Substitutions in a minibinder against 4-hydroxy-4-methyl-2-oxoglutarate aldolase

The target is 4-hydroxy-4-methyl-2-oxoglutarate aldolase.

Target sequence: MSATVFATTDIADDYGDAVYVLAPKFHSFGGVTRFCGPVKTLLAFEDNTKVRAAVEGKGDGQVLVVNGGASKRCALFGGNLAKLAADNGWAGIIINGCVRDTAELAGEQVGIKALAVHPRKSQKRDLGIYDVPVKFAGVRIYPGDWIYADEDGIILSPVKLDL

Starting binder sequence: QEIDFENYDPETIKKLLKKLSKEQLKKVLKKFKKLRAKEAEEEEEEDEFGDEDDDELDSEEFRKKRLKMLAKALQQLMAELAAEEAQ

A model of the two together, with the target as the first chain:
């Protein structure tokens, strides 16, 4: 049974079309499968320098949403970054792209959603842009929006929901 | 209650949102979705010449836009409630 704080199915039933639902393309990899929080966005194609820099900072219960362009040529996120994210208080990470080190990911107390797995690491060229709107999975996600994610999907709201 | 939505202070907006019933919040969210969709349509018309060189690098402007749209959605809700009570 999922945690009693919220379920995306209950939110979808209650809020209907008042909320957005991301296209069902994401799989769970973290040790936490149910997470929510205000969104910090990052646009980063095949380069995880800024993914690392973000999770090295204070999470404050935020969800990092990374638009990696749906690339399946390398991983943007792995075990070392998952440990940083958990240690620094991030609620979760959602990646429109790939992850690696899945056994290590599963051991960290942080939510992790991604499209797929890939064993190859990404580049470190300090590319990417924080805090801009990102568009993927049929939605446009703004910094400061709220994400609610669990085993059944990902819900986006422009404000914190009344649950 | 009369609210100065030209002064869309983040903490004031957050407090107002927390005071809403769940049904009122759903109405605000639907109004917000309509405003966001209308804003995207207007941006396309204004950007037909491709003059958008600084918006993608100004994260504070995106935060202000979001806050302004939330304030406008709240203003529309409050106007509806006021009209309903006047009946």

Every structure and binding outcome here comes from computation rather than experiment.

We begin with Leu29Glu in the binder. Predicted binding is greatly diminished by it. Leu29, in helix 2, lies against target Tyr15, Ala18, Pro158 and Val159, whereas the variant cannot be placed reliably on the target. A charge is probably costly in this largely nonpolar patch, so the leucine stays.

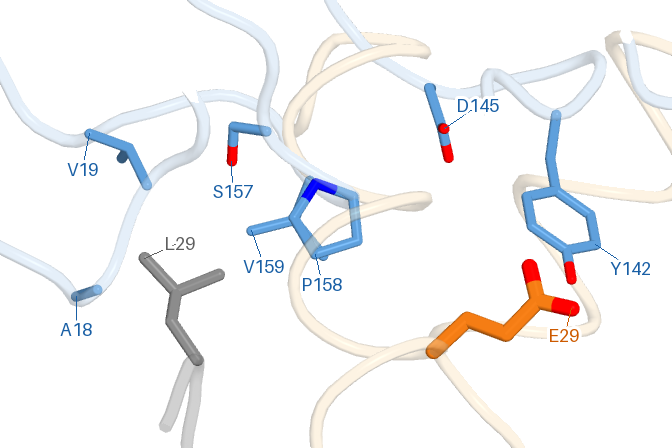
Leu29Glu overlaid on the earlier pose near target Ala18, Pro158 and Val159, with the old side chain gray, the new one orange and target residues blue. Here and below, any dashes link polar atoms that lie close in one sampled model; the description keeps to bonds found in a majority of the models.

For Leu29Val+Leu57Asn+Phe62Met, predicted affinity is about that of the best design so far. Val29 keeps the leucine's partners except target Tyr15. In the loop, Asn57 lets go of target Ile129, while Met62, in helix 3, trades target Val132 for Pro143. Binder Lys26 also loses target Asp14. Other nonpolar residues seem tolerable at 29 and 62, but nothing is adopted.

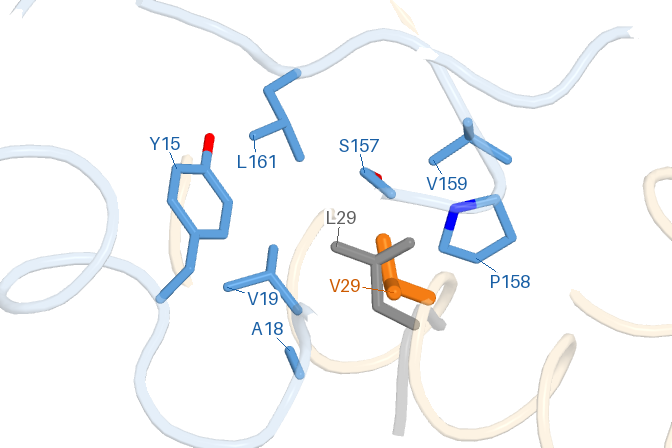
Leu29Val beside target Tyr15, Ala18, Pro158 and Val159.

With Lys22Tyr+Lys26Tyr+Arg36Met, predicted affinity falls sharply, and no dependable complex emerges. All three original helix 2 residues form salt bridges, the lysines with target Asp14 and the arginine with target Asp145. Stripping positive charges from an acidic surface is a plausible cause, though their shares cannot be separated.

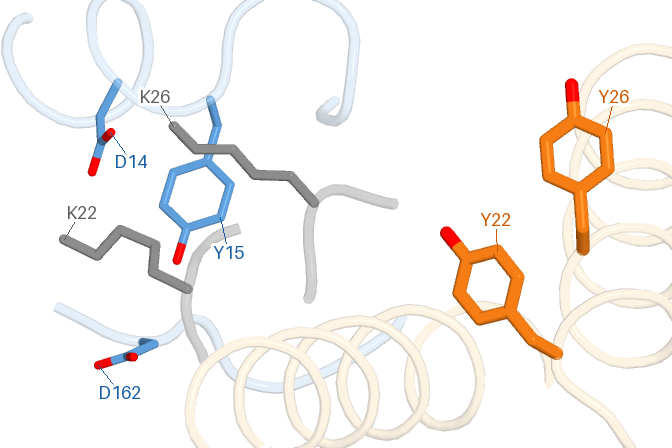
Lys26Tyr and Lys22Tyr overlaid on the earlier pose near target Asp14, Tyr15 and Asp162.

The next step examines Leu17Met+Lys22Trp+Arg66Trp. Modelled binding is much weakened, and the binder's position becomes uncertain. Leu17, in helix 1, touches target Val159. Arg66, in helix 3, pairs with target Asp145 and hydrogen bonds to the backbone of target Gly144 and Pro158. Bulky, neutral tryptophans cannot replace the salt bridges at 22 and 66, which may explain the loss.

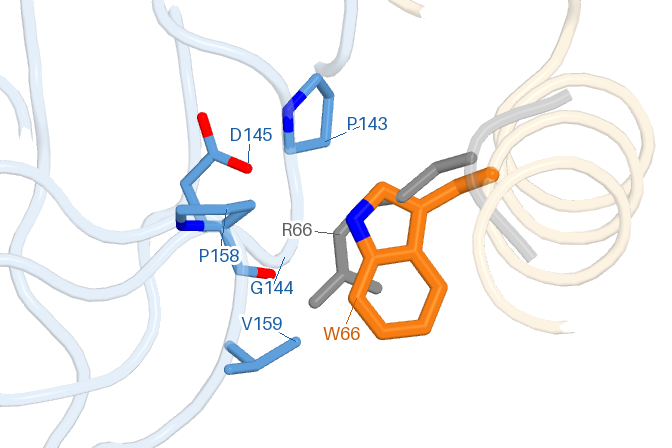
Arg66Trp beside target Gly144, Asp145 and Pro158.

For Arg66Lys, predicted affinity improves over the best design so far. Lysine preserves both backbone hydrogen bonds and the bridge to target Asp145, and now rests against target Pro158 instead of Gly144. Its compact charged tip may fit better, although binder Leu29 loses target Val159 and binder Phe62 loses target Val132. Lys66 is carried forward.

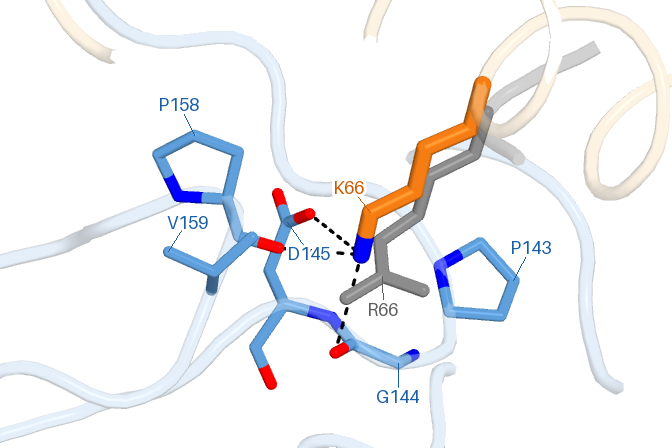
Arg66Lys beside target Gly144, Asp145 and Pro158.

With Lys22Tyr+Leu29Arg+Glu44Pro, computed affinity drops steeply, leaving no trustworthy binding mode. There are three suspects: position 22 loses the charge that pairs with target Asp14, a charge again enters the nonpolar site at 29, and proline may disrupt helix 2 where Glu44 grazes target Lys135.

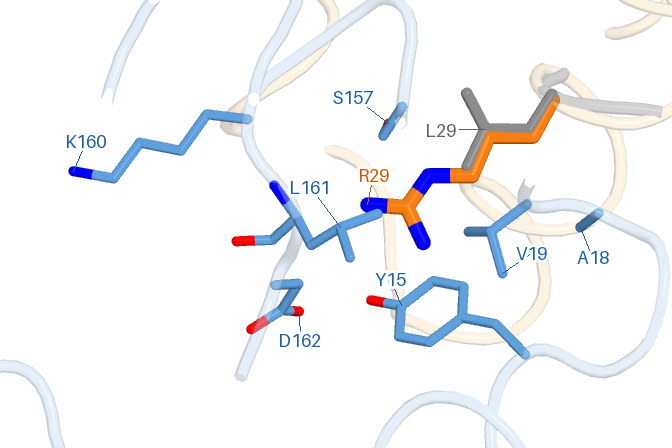
Leu29Arg overlaid on the earlier pose near target Tyr15, Ala18 and Leu161.

Now consider Lys22Asn+Glu56Trp+Leu70Phe. Predicted binding is greatly diminished, and the arrangement of the complex is unresolved. Asparagine cannot supply the salt bridge to target Asp14, and phenylalanine may crowd the helix 3 contact with target Val159. Glu56, in the loop, has no regular partner to lose. Every replacement of Lys22 has fared badly, but always alongside other substitutions.

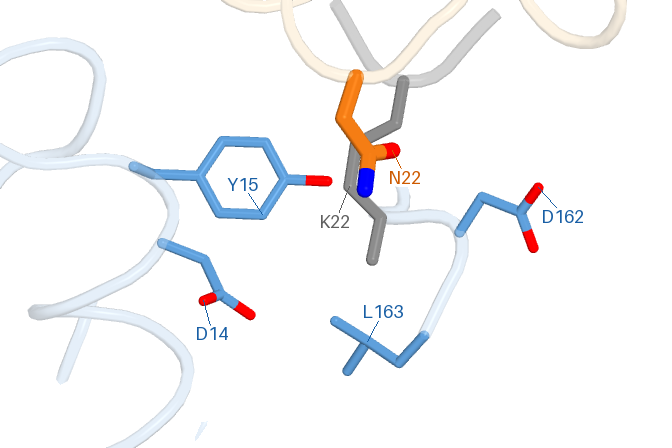
Lys22Asn beside target Asp14, Tyr15 and Asp162.

For Phe62Tyr, predicted affinity is lower than in the best design so far. The ring keeps target Pro133 and adds target Tyr142, while binder Glu43 loses its salt bridge with target Arg140. That distant loss may outweigh the added contact, and the substitution is set aside.

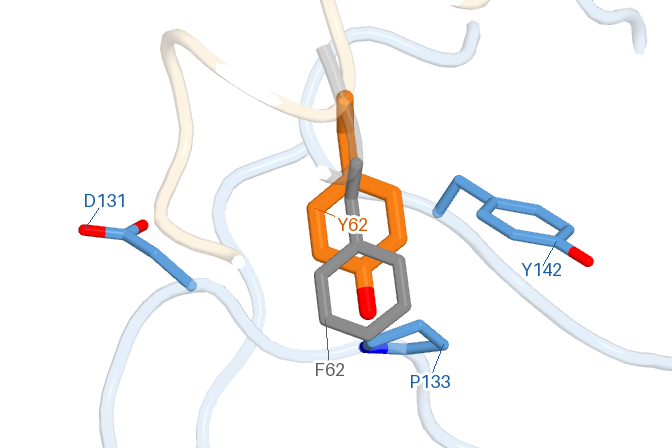
Phe62Tyr beside target Asp131, Pro133 and Tyr142.

With Ala40Glu+Ser59Ala+Phe62Tyr, predicted affinity rises. Ala40, in helix 2, has no lasting contact, but glutamate reaches target Arg140 and hydrogen bonds to target Tyr142. Binder Glu44 also gains a salt bridge to that arginine. Ala59, in helix 3, touches target Asp131 as serine did, and Tyr62 meets target Pro133 and Tyr142. Since the tyrosine alone is unfavorable, the gain presumably depends on its companions, with Glu40 suggested by the contacts. All three are kept.

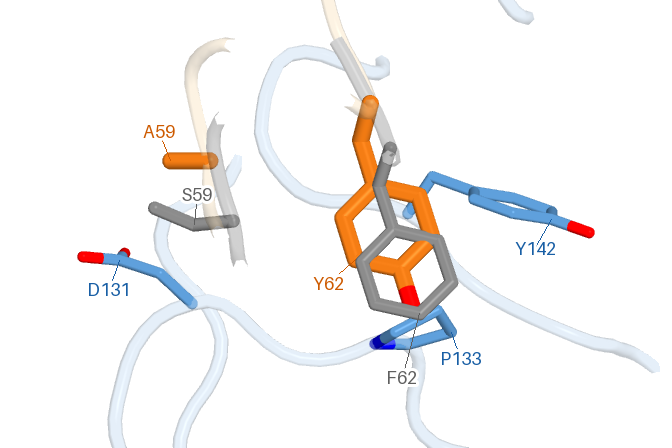
Phe62Tyr and Ser59Ala beside target Asp131, Pro133 and Tyr142.

Here Lys33Ile+Glu44Trp+Ala59His is examined. Modelled binding is much reduced. Ile33, in helix 2, touches target Ala18 and Tyr20 but lacks the lysine's hydrogen bond to the backbone of target Asp17. Trp44 gives up the bridge to target Arg140, while His59 stays beside target Asp131. The lost polar links probably matter, even though binder Lys26 regains a bridge to target Asp14.

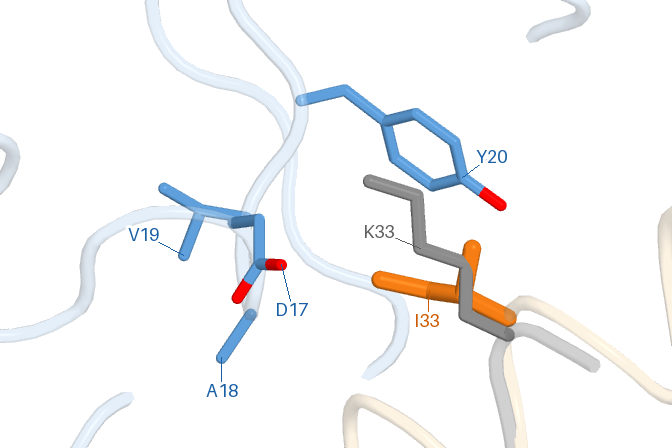
Lys33Ile beside target Asp17, Ala18 and Tyr20.

For Lys26Leu+Leu29Val+Tyr62Val, predicted affinity is far below the best design so far, with no reliable placement. Leucine cannot donate the lysine's hydrogen bond to the backbone of target Asp14, and the valines shorten two side chains that cover target surface. Val29 was tolerated in another combination, so suspicion leans toward positions 26 and 62, or the accumulated changes.

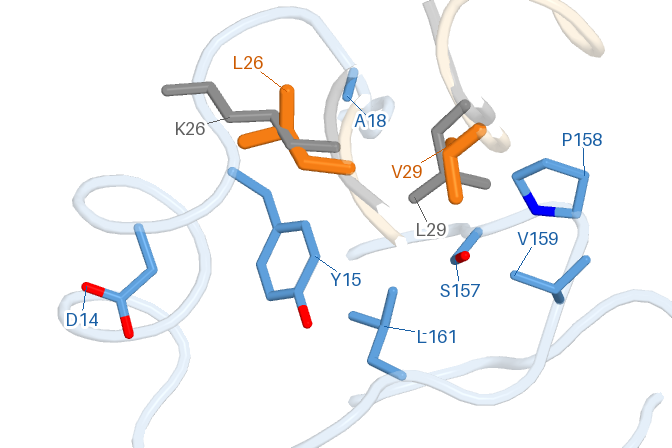
Leu29Val and Lys26Leu beside target Asp14, Tyr15, Ala18 and Pro158.

With Lys30Asn, predicted affinity stays roughly where it was. This helix 2 position keeps touching target Ala18 but loses its salt bridge to target Asp17. Some salt bridges evidently add little, perhaps because water competes well for the charges. Lys30 remains.

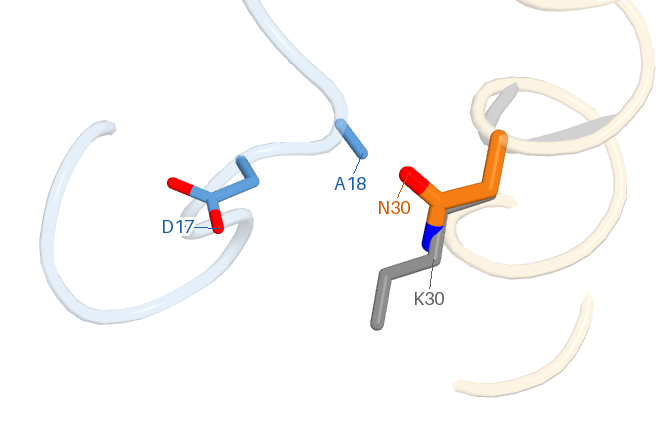
Lys30Asn beside target Asp17 and Ala18.

We turn to Leu17Phe+Phe32Arg+Glu43Asp. Predicted binding is strongly diminished. Phe17 still meets target Val159, and Arg32, in helix 2, still meets target Pro158, though a charged group probably suits proline less than an aromatic ring does. The shorter Asp43 no longer reaches target Arg140, and binder Arg36 loses its bridge to target Asp145. Any of these could contribute.

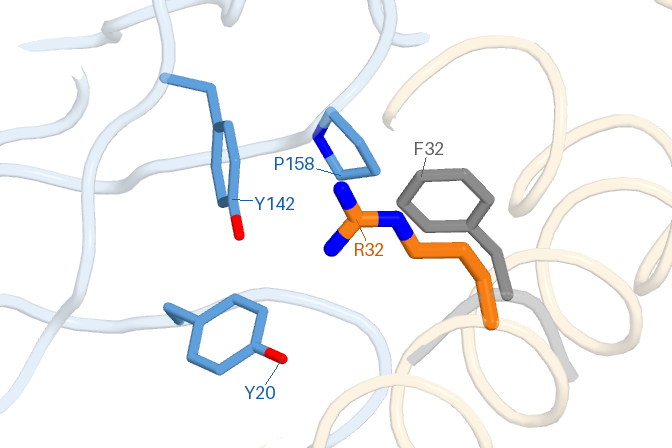
Phe32Arg beside target Tyr20, Tyr142 and Pro158.

For Leu20Arg+Lys26Ile+Arg36Phe, computed affinity is well below the best design so far. Loop position 20 only brushes target Asp162 before and after. Ile26 keeps target Tyr15 but loses the backbone hydrogen bond to target Asp14. Phe36 forfeits the bridge to target Asp145 and hardly reaches target Tyr142, while binder Glu40 sits less closely against the target. Nonpolar side chains again seem poor replacements for these basic ones.

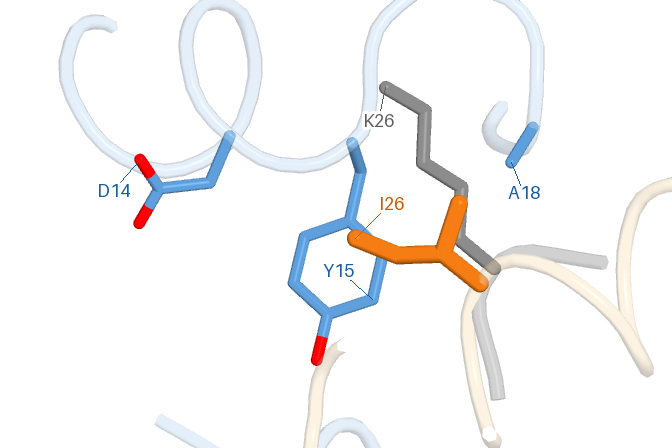
Lys26Ile beside target Asp14, Tyr15 and Ala18.

With Glu44Asp+Glu56Ile+Tyr62Ile, predicted affinity rises. Asp44 bridges target Lys135 as well as Arg140. Ile56 gives a previously unengaged loop position a nonpolar partner in target Val132. Ile62 retains target Pro133 and Tyr142 and adds Pro143, although binder Ala59 leaves target Asp131. Each substitution adds a chemically suitable contact, so none can claim the credit alone. Together they form the new best design so far.

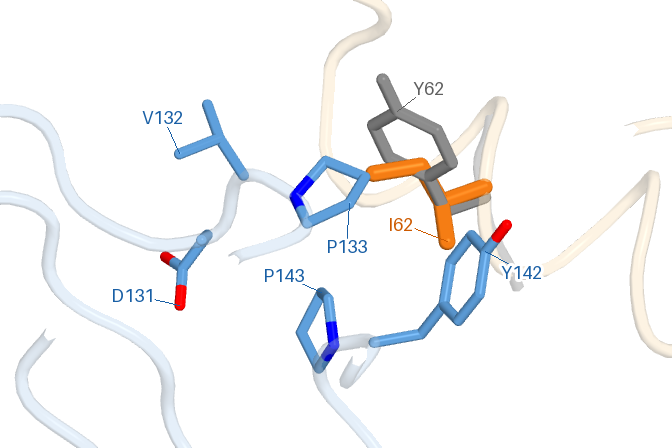
Tyr62Ile beside target Pro133, Tyr142 and Pro143.

This step examines Asp9Ser+Pro10Ala+Glu23Lys. Predicted binding is essentially unaffected. These positions, in a loop, helix 1 and helix 2 respectively, have no persistent target contact before or after, which probably explains the indifference. The substitutions are not retained.

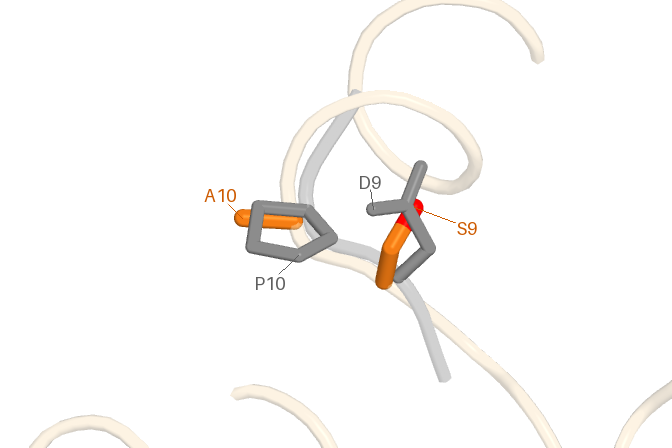
Asp9Ser and Pro10Ala, with no target residue near enough to draw.

For Leu25Arg+Gln76Met+Ala79Gln, predicted affinity is lower than in the best design so far. Leu25, in helix 2, nestles against target Tyr15, Leu161 and Asp162. Arginine forms a salt bridge with the aspartate but abandons the other two, and binder Leu17 loses target Val159. The two helix 3 positions stay off the interface, so the likeliest cause is trading nonpolar contact for a charge pair.

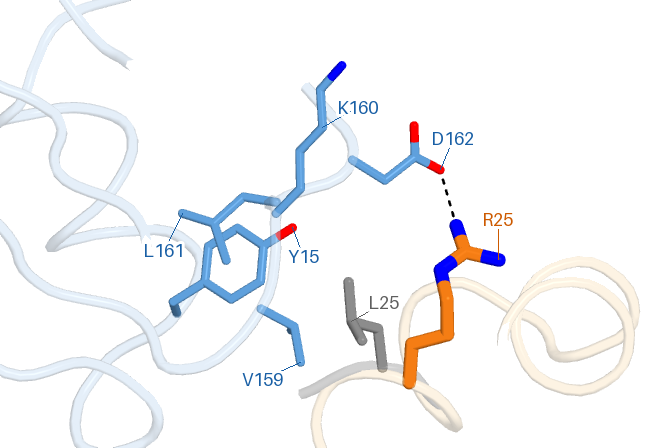
Leu25Arg beside target Tyr15, Leu161 and Asp162.

With Leu17Val+Asp44Asn+Leu70Gln, predicted affinity falls sharply. Neutral Asn44 loses the salt bridges to target Lys135 and Arg140, only grazing the latter. Val17 and Gln70 both still touch target Val159, but one is smaller and the other more polar than leucine. The lost charge is a plausible cause, possibly compounded by poorer coverage of that valine.

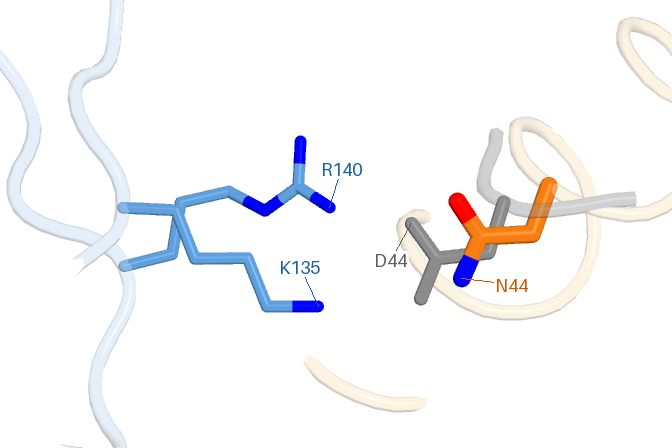
Asp44Asn beside target Lys135 and Arg140.

The best design overall therefore carries Ala40Glu+Glu44Asp+Glu56Ile+Ser59Ala+Phe62Ile+Arg66Lys. It is predicted to bind far better than the starting design, with a confidently modelled interface.

Final binder sequence: QEIDFENYDPETIKKLLKKLSKEQLKKVLKKFKKLRAKEEEEEDEEDEFGDEDDDILDAEEIRKKKLKMLAKALQQLMAELAAEEAQ

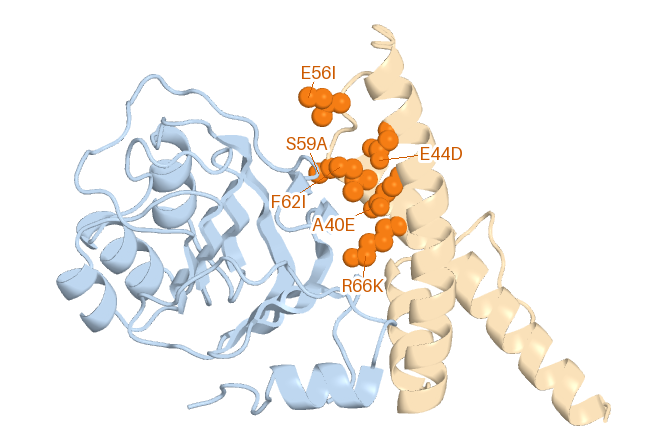
The whole final complex, with the target pale blue, the binder pale orange and side chains that differ from the start as orange spheres.

The predictions favor a binder with nonpolar contacts supported by well-placed charges. Leucines at binder positions 17, 25, 29 and 70, together with Phe32, cover the patch formed by target Tyr15, Ala18, Pro158, Val159 and Leu161. Isoleucines at 56 and 62 suit a second patch around target Val132, Pro133, Tyr142 and Pro143.

Basic side chains are favored at binder positions 22, 26, 33, 36 and 66, facing target Asp14, Asp145 and exposed backbone groups, with lysine preferred to arginine at 66. Acidic side chains suit binder positions 40, 43 and 44, opposite target Arg140, Tyr142 and Lys135. The charge at binder position 30 appears dispensable, and positions 9, 10 and 23 seem tolerant.

The predictions argue against putting charges into the nonpolar patch, most directly at binder position 29, and against neutralizing the supporting charges, even with side chains that still touch the target. Most of this evidence comes from combined substitutions, so the overall pattern is firmer than the preference at any one position.